# Mutating a minibinder against an HK97 gp10 family phage protein

The target, from an HK97 gp10 family phage protein: MELDDALDQWLRNVNKLVPNVKQRQKITLVGAEVYKTRLHDITKAKHYDENHKDTSQVTHLADSIEVSGTNIDYIRDGTSLVGFTKKGINHGRIARILNDGTKFIPGDHFVEDARRSSRQAVLAAQYAEYQRLLKGGN

The starting minibinder, 92 residues long: MSLEELFEEYDKKMKRKPKPPKNLKELIERAEKLFKNEEEIIKSYKEYGLGSLLETLQYVFVKRVIQGDPNAEKRLKKVVKAIKEYIKKEEQ

Predicted complex (target, then binder):
Amino acid sequence: MELDDALDQWLRNVNKLVPNVKQRQKITLVGAEVYKTRLHDITKAKHYDENHKDTSQVTHLADSIEVSGTNIDYIRDGTSLVGFTKKGINHGRIARILNDGTKFIPGDHFVEDARRSSRQAVLAAQYAEYQRLLKGGN
Amino acid sequence: MSLEELFEEYDKKMKRKPKPPKNLKELIERAEKLFKNEEEIIKSYKEYGLGSLLETLQYVFVKRVIQGDPNAEKRLKKVVKAIKEYIKKEEQ
């Protein structure tokens, strides 16, 4: 086999490895769980027990983080979302205020920090799940 | 003979010592450089060998597909064409 033909065959083989929507869902879900764990840990470290007199509102912020197997429009297209869910109060608004800040209080950007610090672990988990699916996983 | 063995033999023919990534972290780092800058493709080929480059490109391609990049296949085809053109000159 000539090298040109081998490269073309390699390209055909790689194109056969394109995950379908269900497989993409599994891959993005494992990545989302890694990010959720990091977001939980950083939220707890920065906005939980900060001075031993936490409000019940601050205490619940880290526990409001959930993974959804949908896009933002609730469609199962293989994406996964991680966010602060409403559990009696609007945790998403609280997280935005703490992250972005207000006119009077600078934000600490803890959500972006969680995303950046988890990036390699997310990619590693997604790659591991992709390889598991290649071996005949569901 | 497998494709992997064929690529390894080509690297030997060109007297190139392949440098496969030591672990997944190194693979990801190489992939991120290629994702940012296409001129790094030929540099990566020269530094790491053909087999290692193709493994890294497979990871980049799959990552782009997972992220919903509609141009992932087109970009991969373009990259493979560039590799073929470089190798053709290299064999002269």
């Amino acid at each position: 086999m000539e090298l040109d033909d081998a490269l073309d065959q390699w390209l055909r083989n790689v194109n056969k490895l394109v995950p379908n929507v269900k497989q993409r869902q599994k891959i993005t879900l494992v990545g989302a769980e890694v990010y959720k764990t990091r977001l939980h840990d950083i939220t707890k470290a920065k906005h939980y027990d900060e001075n031993h007199k936490d409000t019940s509102q601050v205490t619940h912020l880290a526990d409001s983080i959930e993974v959804s197997g949908t896009n933002i429009d609730y469609i199962r297209d293989g994406t996964s979302l991680v966010g602060f869910t409403k559990k009696g109060i609007n945790h998403g608004r609280i997280a935005r205020i703490l992250n972005d800040g207000t006119k009077f209080i600078p934000g600490d950007h803890f959500v972006e920090d969680a995303r950046r610090s988890s990036r390699q672990a997310v990619l590693a988990a997604q790659y591991a799940e992709y390889q598991r699916l290649l071996k005949g996983g569901n | 003979m497998s494709l992997e063995e064929l690529f390894e033999e080509y690297d030997k023919k060109m007297k190139r010592k392949p440098k496969p990534p030591k672990n997944l972290k190194e693979l990801i780092e190489r992939a991120e450089k290629l994702f940012k800058n296409e001129e790094e493709i030929i540099k990566s080929y020269k530094e790491y060998g053909l087999g290692s480059l193709l493994e890294t490109l497979q990871y980049v391609f799959v990552k782009r597909v997972i992220q919903g990049d509609p141009n992932a296949e087109k970009r991969l085809k373009k990259v493979v064409k560039a590799i073929k053109e470089y190798i053709k000159k290299e064999e002269q």

The site is mostly helical and has two main parts. Near the target's N terminus, Leu3, Ala6, Leu7, Trp10, Leu11 and Val14 form a hydrophobic stripe that leads into a loop at Val18 and Pro19. Binder helices 1, 4 and 5 cover this region. Near the target's C terminus, Arg119, Leu123, Ala124, Tyr127 and Tyr130 meet binder helices 2 and 4.

All structures and outcomes here are computed predictions, untested by experiment. Each design mutates the binder and is compared with the parent sequence, meaning the best design so far.

## Design 1: Leu76Met

Binder Leu76, in helix 5, rests against target Trp10 and Leu11. Leu76Met is predicted to render the binder neither more nor less potent. Methionine keeps both contacts, and binder Val80 now reaches target Leu11. A hydrophobic side chain of similar size apparently does the same job, and the parent sequence stays unchanged.

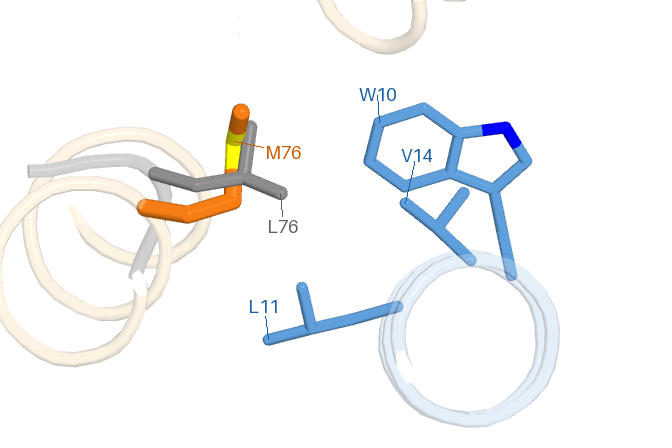
Leu76Met, with the old side chain in gray, the new one in orange, and target Trp10, Leu11 and Val14 in blue. Each close-up shows one of several predicted models, with close polar atoms joined by dashes; the discussion ignores those that don't recur across predictions.

## Design 2: Glu29His

Binder Glu29, in helix 2, only grazes target Gln120. The thing to know about Glu29His is that it leaves the modelled interaction about where it was. Histidine finds no lasting partner on the target, and there was probably little to lose here. The mutation is not kept.

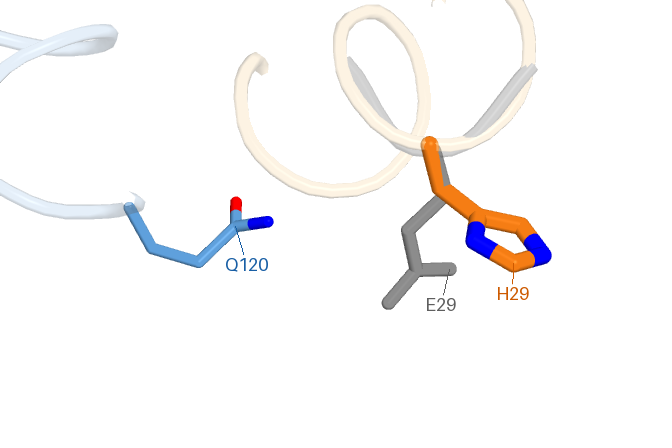
Glu29His beside target Gln120.

## Design 3: Glu29Ala

The same glutamate, with its faint touch on target Gln120, is cut back to a methyl group. If the binder undergoes Glu29Ala, the complex is expected to form about as readily. Alanine also has no stable contact with the target, which suggests that this position is peripheral. Glu29 stays.

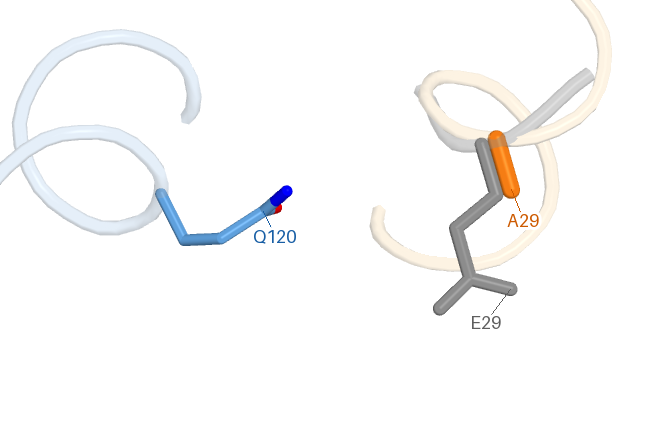
Glu29Ala beside target Gln120.

## Design 4: Val62Met/Val65Asn

In binder helix 4, Val62 touches target Tyr130 and Val65 touches target Val18. In this binder, Val62Met/Val65Asn boosts predicted binding. Met62 spans target Tyr127 and Tyr130, while Asn65 lies against target Val18 and Pro19. Methionine's reach may suit the aromatic rings, and a polar amide may suit the edge of the loop, but the mutations arrive together, so neither can take the credit alone. This design becomes the parent sequence.

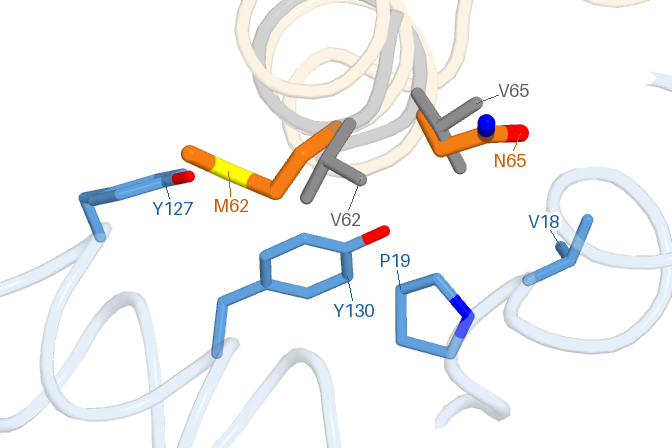
Val62Met/Val65Asn with target Val18, Pro19, Tyr127 and Tyr130.

## Design 5: Leu54Pro

Binder Leu54, in helix 4, sits against target Leu7 and Trp10. If Leu54Pro is introduced, binding is predicted to weaken. Proline loses target Leu7 and only brushes Trp10, although binder Leu50 picks up target Leu3. The likely cost is lost hydrophobic contact, perhaps with helix strain, since proline lacks the backbone NH that helical hydrogen bonds need. Leu54 is retained.

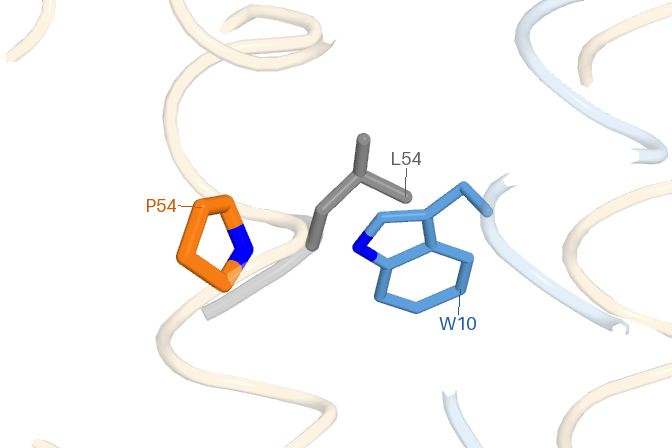
Leu54Pro near target Trp10, with the old binder laid onto the new pose.

## Design 6: Glu32Gln

Binder Glu32, in helix 2, forms a salt bridge with target Arg119 and touches target Leu123. Glu32Gln leaves the binder's computed potency about the same. Glutamine keeps the leucine contact and gives up the salt bridge. That ion pair seems to contribute little, as is common where water competes for the charges. The parent sequence keeps Glu32.

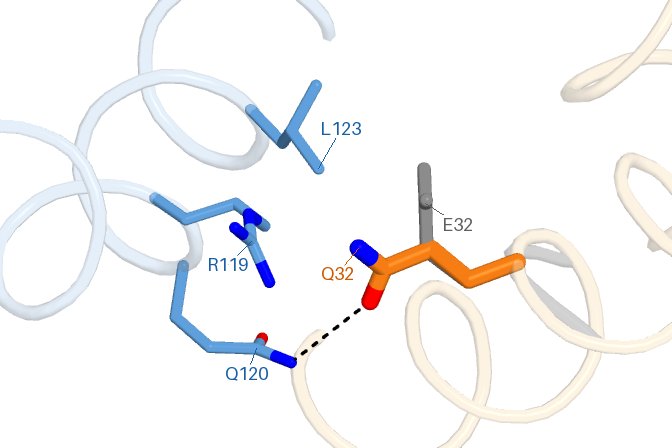
Glu32Gln with target Arg119, Gln120 and Leu123.

## Design 7: Phe7Val

Binder Phe7, in helix 1, nestles among target Leu3, Ala6, Leu7 and Trp10. The thing to know about Phe7Val is that it leaves the predicted strength of the interaction essentially alone.

Valine merely skims target Leu3, and other contacts shift. Binder Leu50, Leu76 and Val80 gain target Leu3, Val14 and Leu11, respectively, while binder Leu3, Gln58 and Lys84 lose target Gln9, Val14 and Leu7. The new hydrophobic contacts may offset the missing ring. The mutation is not carried forward.

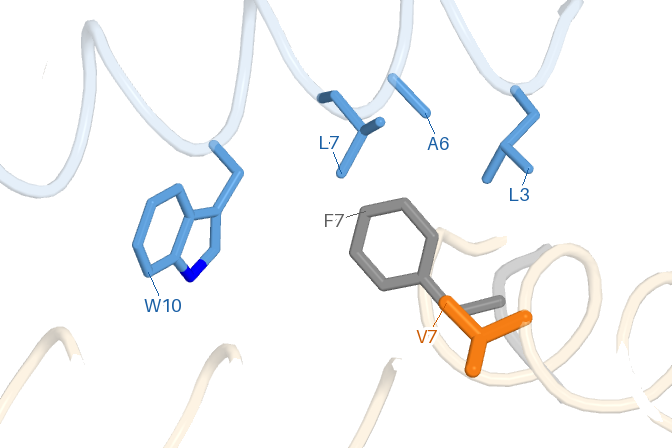
Phe7Val with target Leu3, Ala6, Leu7 and Trp10.

## Design 8: Leu3Tyr

The binder's own Leu3, in helix 1, touches target Ala6, Gln9 and Trp10. If the binder undergoes Leu3Tyr, the complex is predicted to form about as readily. Tyrosine keeps those contacts and extends to hydrogen bond with target Asn13. That bond may simply replace bonds to water, for little net gain. The parent sequence is unchanged.

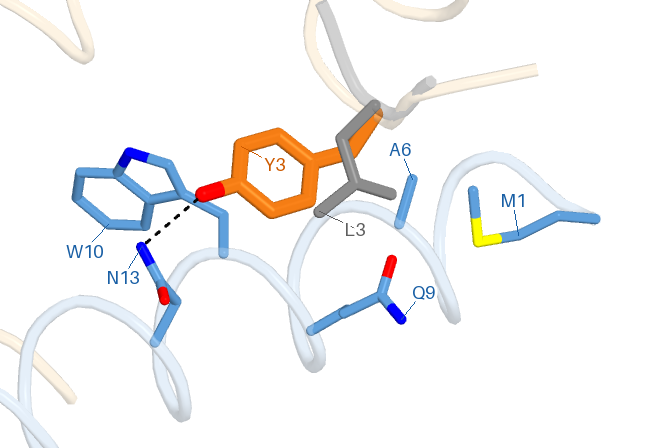
Leu3Tyr with target Ala6, Gln9, Trp10 and Asn13.

## Design 9: Leu6Phe

In the model of the current parent sequence, binder Leu6 in helix 1 contacts target Met1. In this binder, Leu6Phe does not appreciably alter predicted binding. The ring reaches target Leu3 and Ala6 as well as Met1, so extra coverage at this end of the stripe appears to be worth little. Leu6 stays.

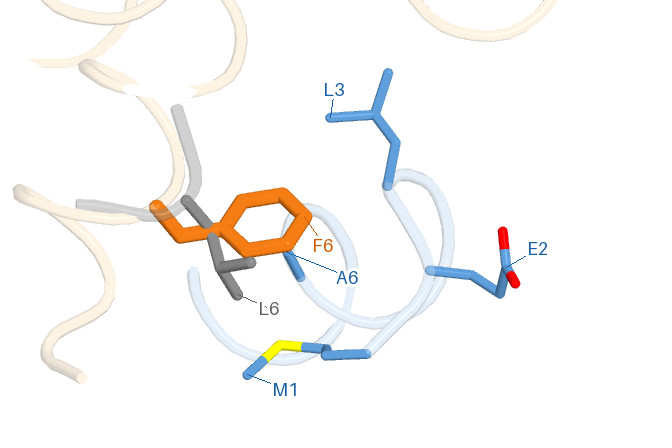
Leu6Phe with target Met1, Glu2, Leu3 and Ala6.

## Design 10: Tyr59Phe

Binder Tyr59, in helix 4, leans on target Tyr127. If Tyr59Phe is introduced, binding is expected to improve. Phenylalanine keeps the same partner, and elsewhere binder Leu76 gains target Val14. The contacts do not clearly explain the gain, though removing the hydroxyl may avoid the cost of partly burying a polar group. Phe59 joins the parent sequence.

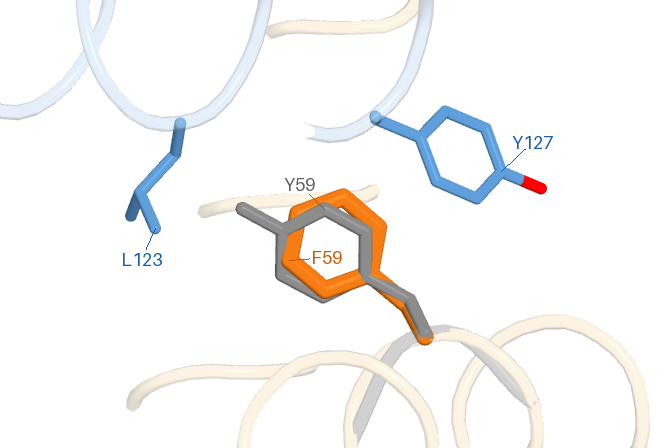
Tyr59Phe with target Leu123 and Tyr127.

## Design 11: Phe7Ala

Binder Phe7 still contacts target Leu3, Ala6, Leu7 and Trp10. Phe7Ala is predicted to render the binder far less potent. Alanine scarcely reaches target Leu3. Binder Leu50 gains that residue, but binder Leu3 loses target Gln9 and binder Asn65 loses target Val18.

Valine also gives up most of the ring's contacts yet is tolerated, so direct contacts do not explain the difference. The position may need some minimum of hydrophobic bulk, although the two mutations are made in different parent sequences. Phe7 is retained.

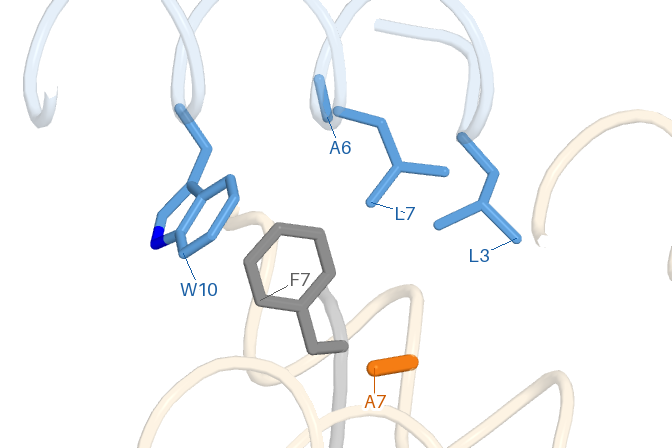
Phe7Ala with target Leu3, Ala6, Leu7 and Trp10.

## Design 12: Leu54Tyr

Binder Leu54, lying against target Leu7 and Trp10, is exchanged for an aromatic residue. The thing to know about Leu54Tyr is that it greatly weakens the modelled interaction.

Tyrosine holds target Trp10 but loses Leu7. Binder Leu57 and Phe61 gain target Trp10 and Leu17, while in binder helix 2, Leu24, Ile28 and Glu32 lose target Tyr127, Ala124 and Leu123, respectively. The larger side chain probably shifts the binder and loosens its hold on the other part of the site. Together with the proline result, this suggests that leucine's shape matters, and Leu54 stays.

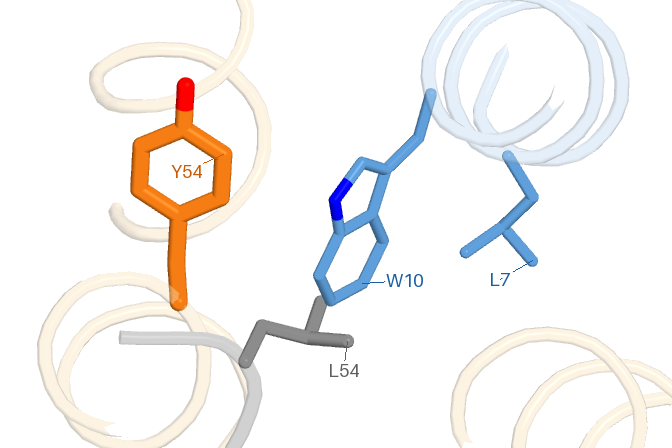
Leu54Tyr with target Leu7 and Trp10.

## Design 13: Leu3Gln/Ile66Thr

Binder Leu3 touches target Ala6, Gln9 and Trp10, and binder Ile66, in helix 4, touches target Ile27. If the binder undergoes Leu3Gln/Ile66Thr, the complex is expected to form less readily.

The new glutamine hydrogen bonds to target Gln9 and the backbone of Ala6 while staying against Trp10. Threonine still meets target Ile27, but is smaller and more polar than isoleucine. A poorer hydrophobic match there is plausible, though this design cannot separate the two effects. Neither mutation is kept.

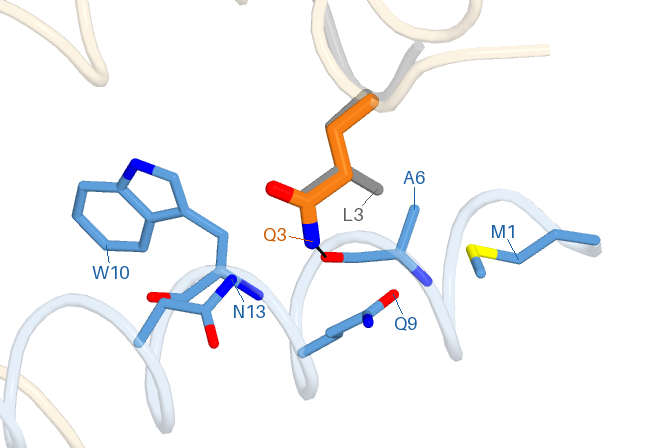
Leu3Gln with target Ala6, Gln9, Trp10 and Asn13.

## Design 14: Ile66Gln

Binder Ile66, the neighbor of target Ile27, now changes alone. In this binder, Ile66Gln reduces predicted binding. Glutamine touches target Arg24 as well as Ile27, but binder Ile28 loses target Ala124, and binder Glu32 and Lys63 both lose target Leu123. A hydrophobic residue at position 66 may help seat the binder, which would also fit the threonine design. Ile66 is retained.

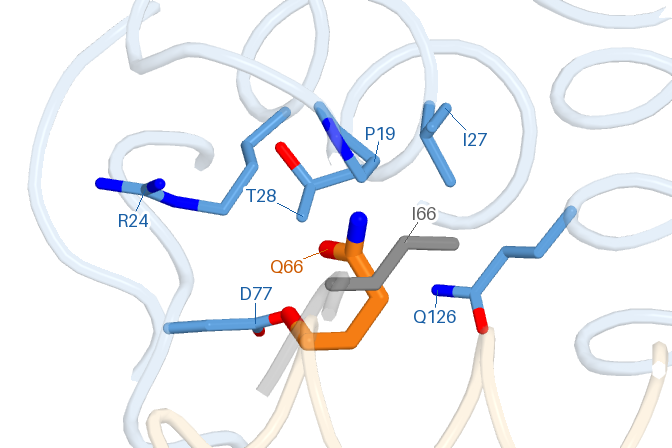
Ile66Gln with target Pro19, Arg24, Ile27 and Thr28.

## Design 15: Met62Ile

Binder Met62 lies across target Tyr127 and Tyr130. If Met62Ile is introduced, binding is predicted to improve. Isoleucine keeps target Tyr130 and trades Tyr127 for Leu17 and Val18. Hydrogen bonds appear between the backbone of binder Ile66 and target Arg24, and between binder Glu73 and target Asn15. Meanwhile binder Ile28, Glu32 and Asn65 lose target Gln120, Leu123 and Pro19, respectively.

The branched, less flexible side chain probably fits better where the two parts of the site meet. Ile62 enters the parent sequence.

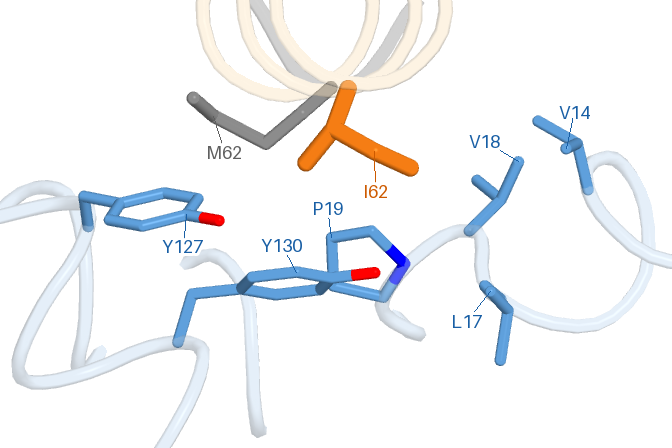
Met62Ile with target Leu17, Val18, Tyr127 and Tyr130.

## Design 16: Leu3Lys/Glu29Thr

Binder Leu3 contacts target Ala6, Gln9 and Trp10, while binder Glu29 now has no consistent partner on the target. Leu3Lys/Glu29Thr is predicted to render the binder neither more nor less potent. Lysine keeps leucine's contacts, presumably through its hydrocarbon stem, and threonine just brushes target Gln120. Binder Leu6 and Lys77 lose target Ala6 and Leu11 at no evident net cost. The parent sequence stands.

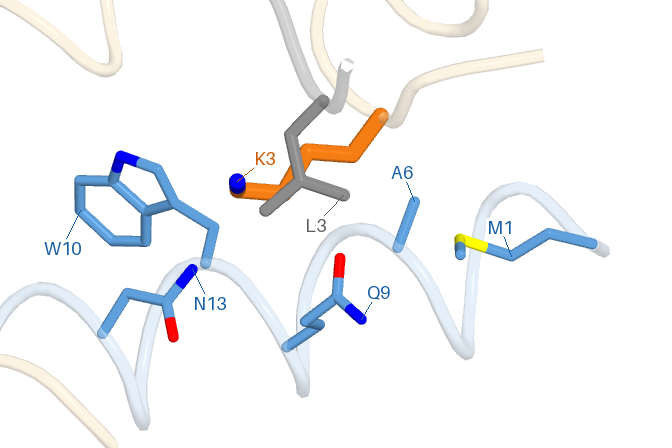
Leu3Lys with target Ala6, Gln9, Trp10 and Asn13.

## Design 17: Leu6Thr/Lys77Val

Here binder Leu6 touches target Met1, Leu3 and Ala6, and binder Lys77, in helix 5, touches target Leu11. The thing to know about Leu6Thr/Lys77Val is that it leaves the computed interaction about as strong as before. Threonine keeps only target Ala6, valine hardly reaches target Leu11, and binder Leu3 takes over the contact with target Met1. Both mutated positions seem to play minor roles, and neither change is kept.

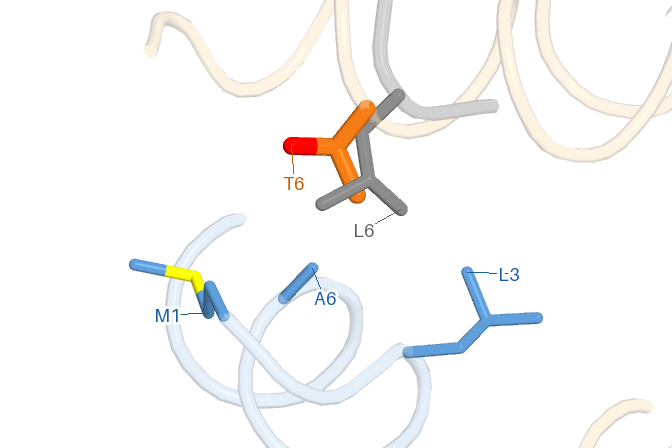
Leu6Thr with target Met1, Leu3 and Ala6.

## The resulting binder: Tyr59Phe/Val62Ile/Val65Asn

The best sequence overall is that of design 15: MSLEELFEEYDKKMKRKPKPPKNLKELIERAEKLFKNEEEIIKSYKEYGLGSLLETLQFVFIKRNIQGDPNAEKRLKKVVKAIKEYIKKEEQ

It is predicted to bind far better than the starting minibinder, and its interface is modelled with confidence. All three differences from the start lie in helix 4.

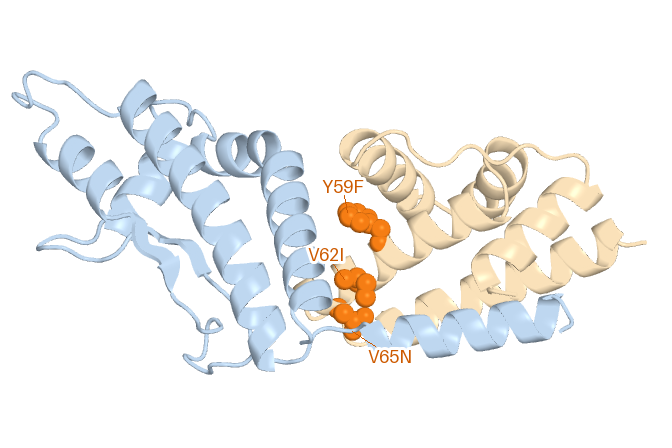
The whole complex, with the target in pale blue, the binder in pale orange, and the side chains of Tyr59Phe/Val62Ile/Val65Asn as orange spheres.

## What this target wants from a binder

The predictions favor well-fitted hydrophobic side chains along binder helix 4. They favor leucine at 54 against target Leu7 and Trp10, phenylalanine over tyrosine at 59 against target Tyr127, isoleucine over methionine at 62 among target Leu17, Val18 and Tyr130, and isoleucine at 66 against target Ile27. Binder Asn65 is compatible with the target's loop, though its own contribution is never isolated. In helix 1, position 7 appears to need some hydrophobic bulk, with phenylalanine retained and valine tolerated.

Binder positions 3, 6, 29, 32, 76 and 77 each accept some substitution with little predicted change, and neither an added hydrogen bond at 3 nor a lost salt bridge at 32 makes much difference. The predictions argue against proline or tyrosine at 54, alanine at 7, and glutamine, or probably other polar residues, at 66.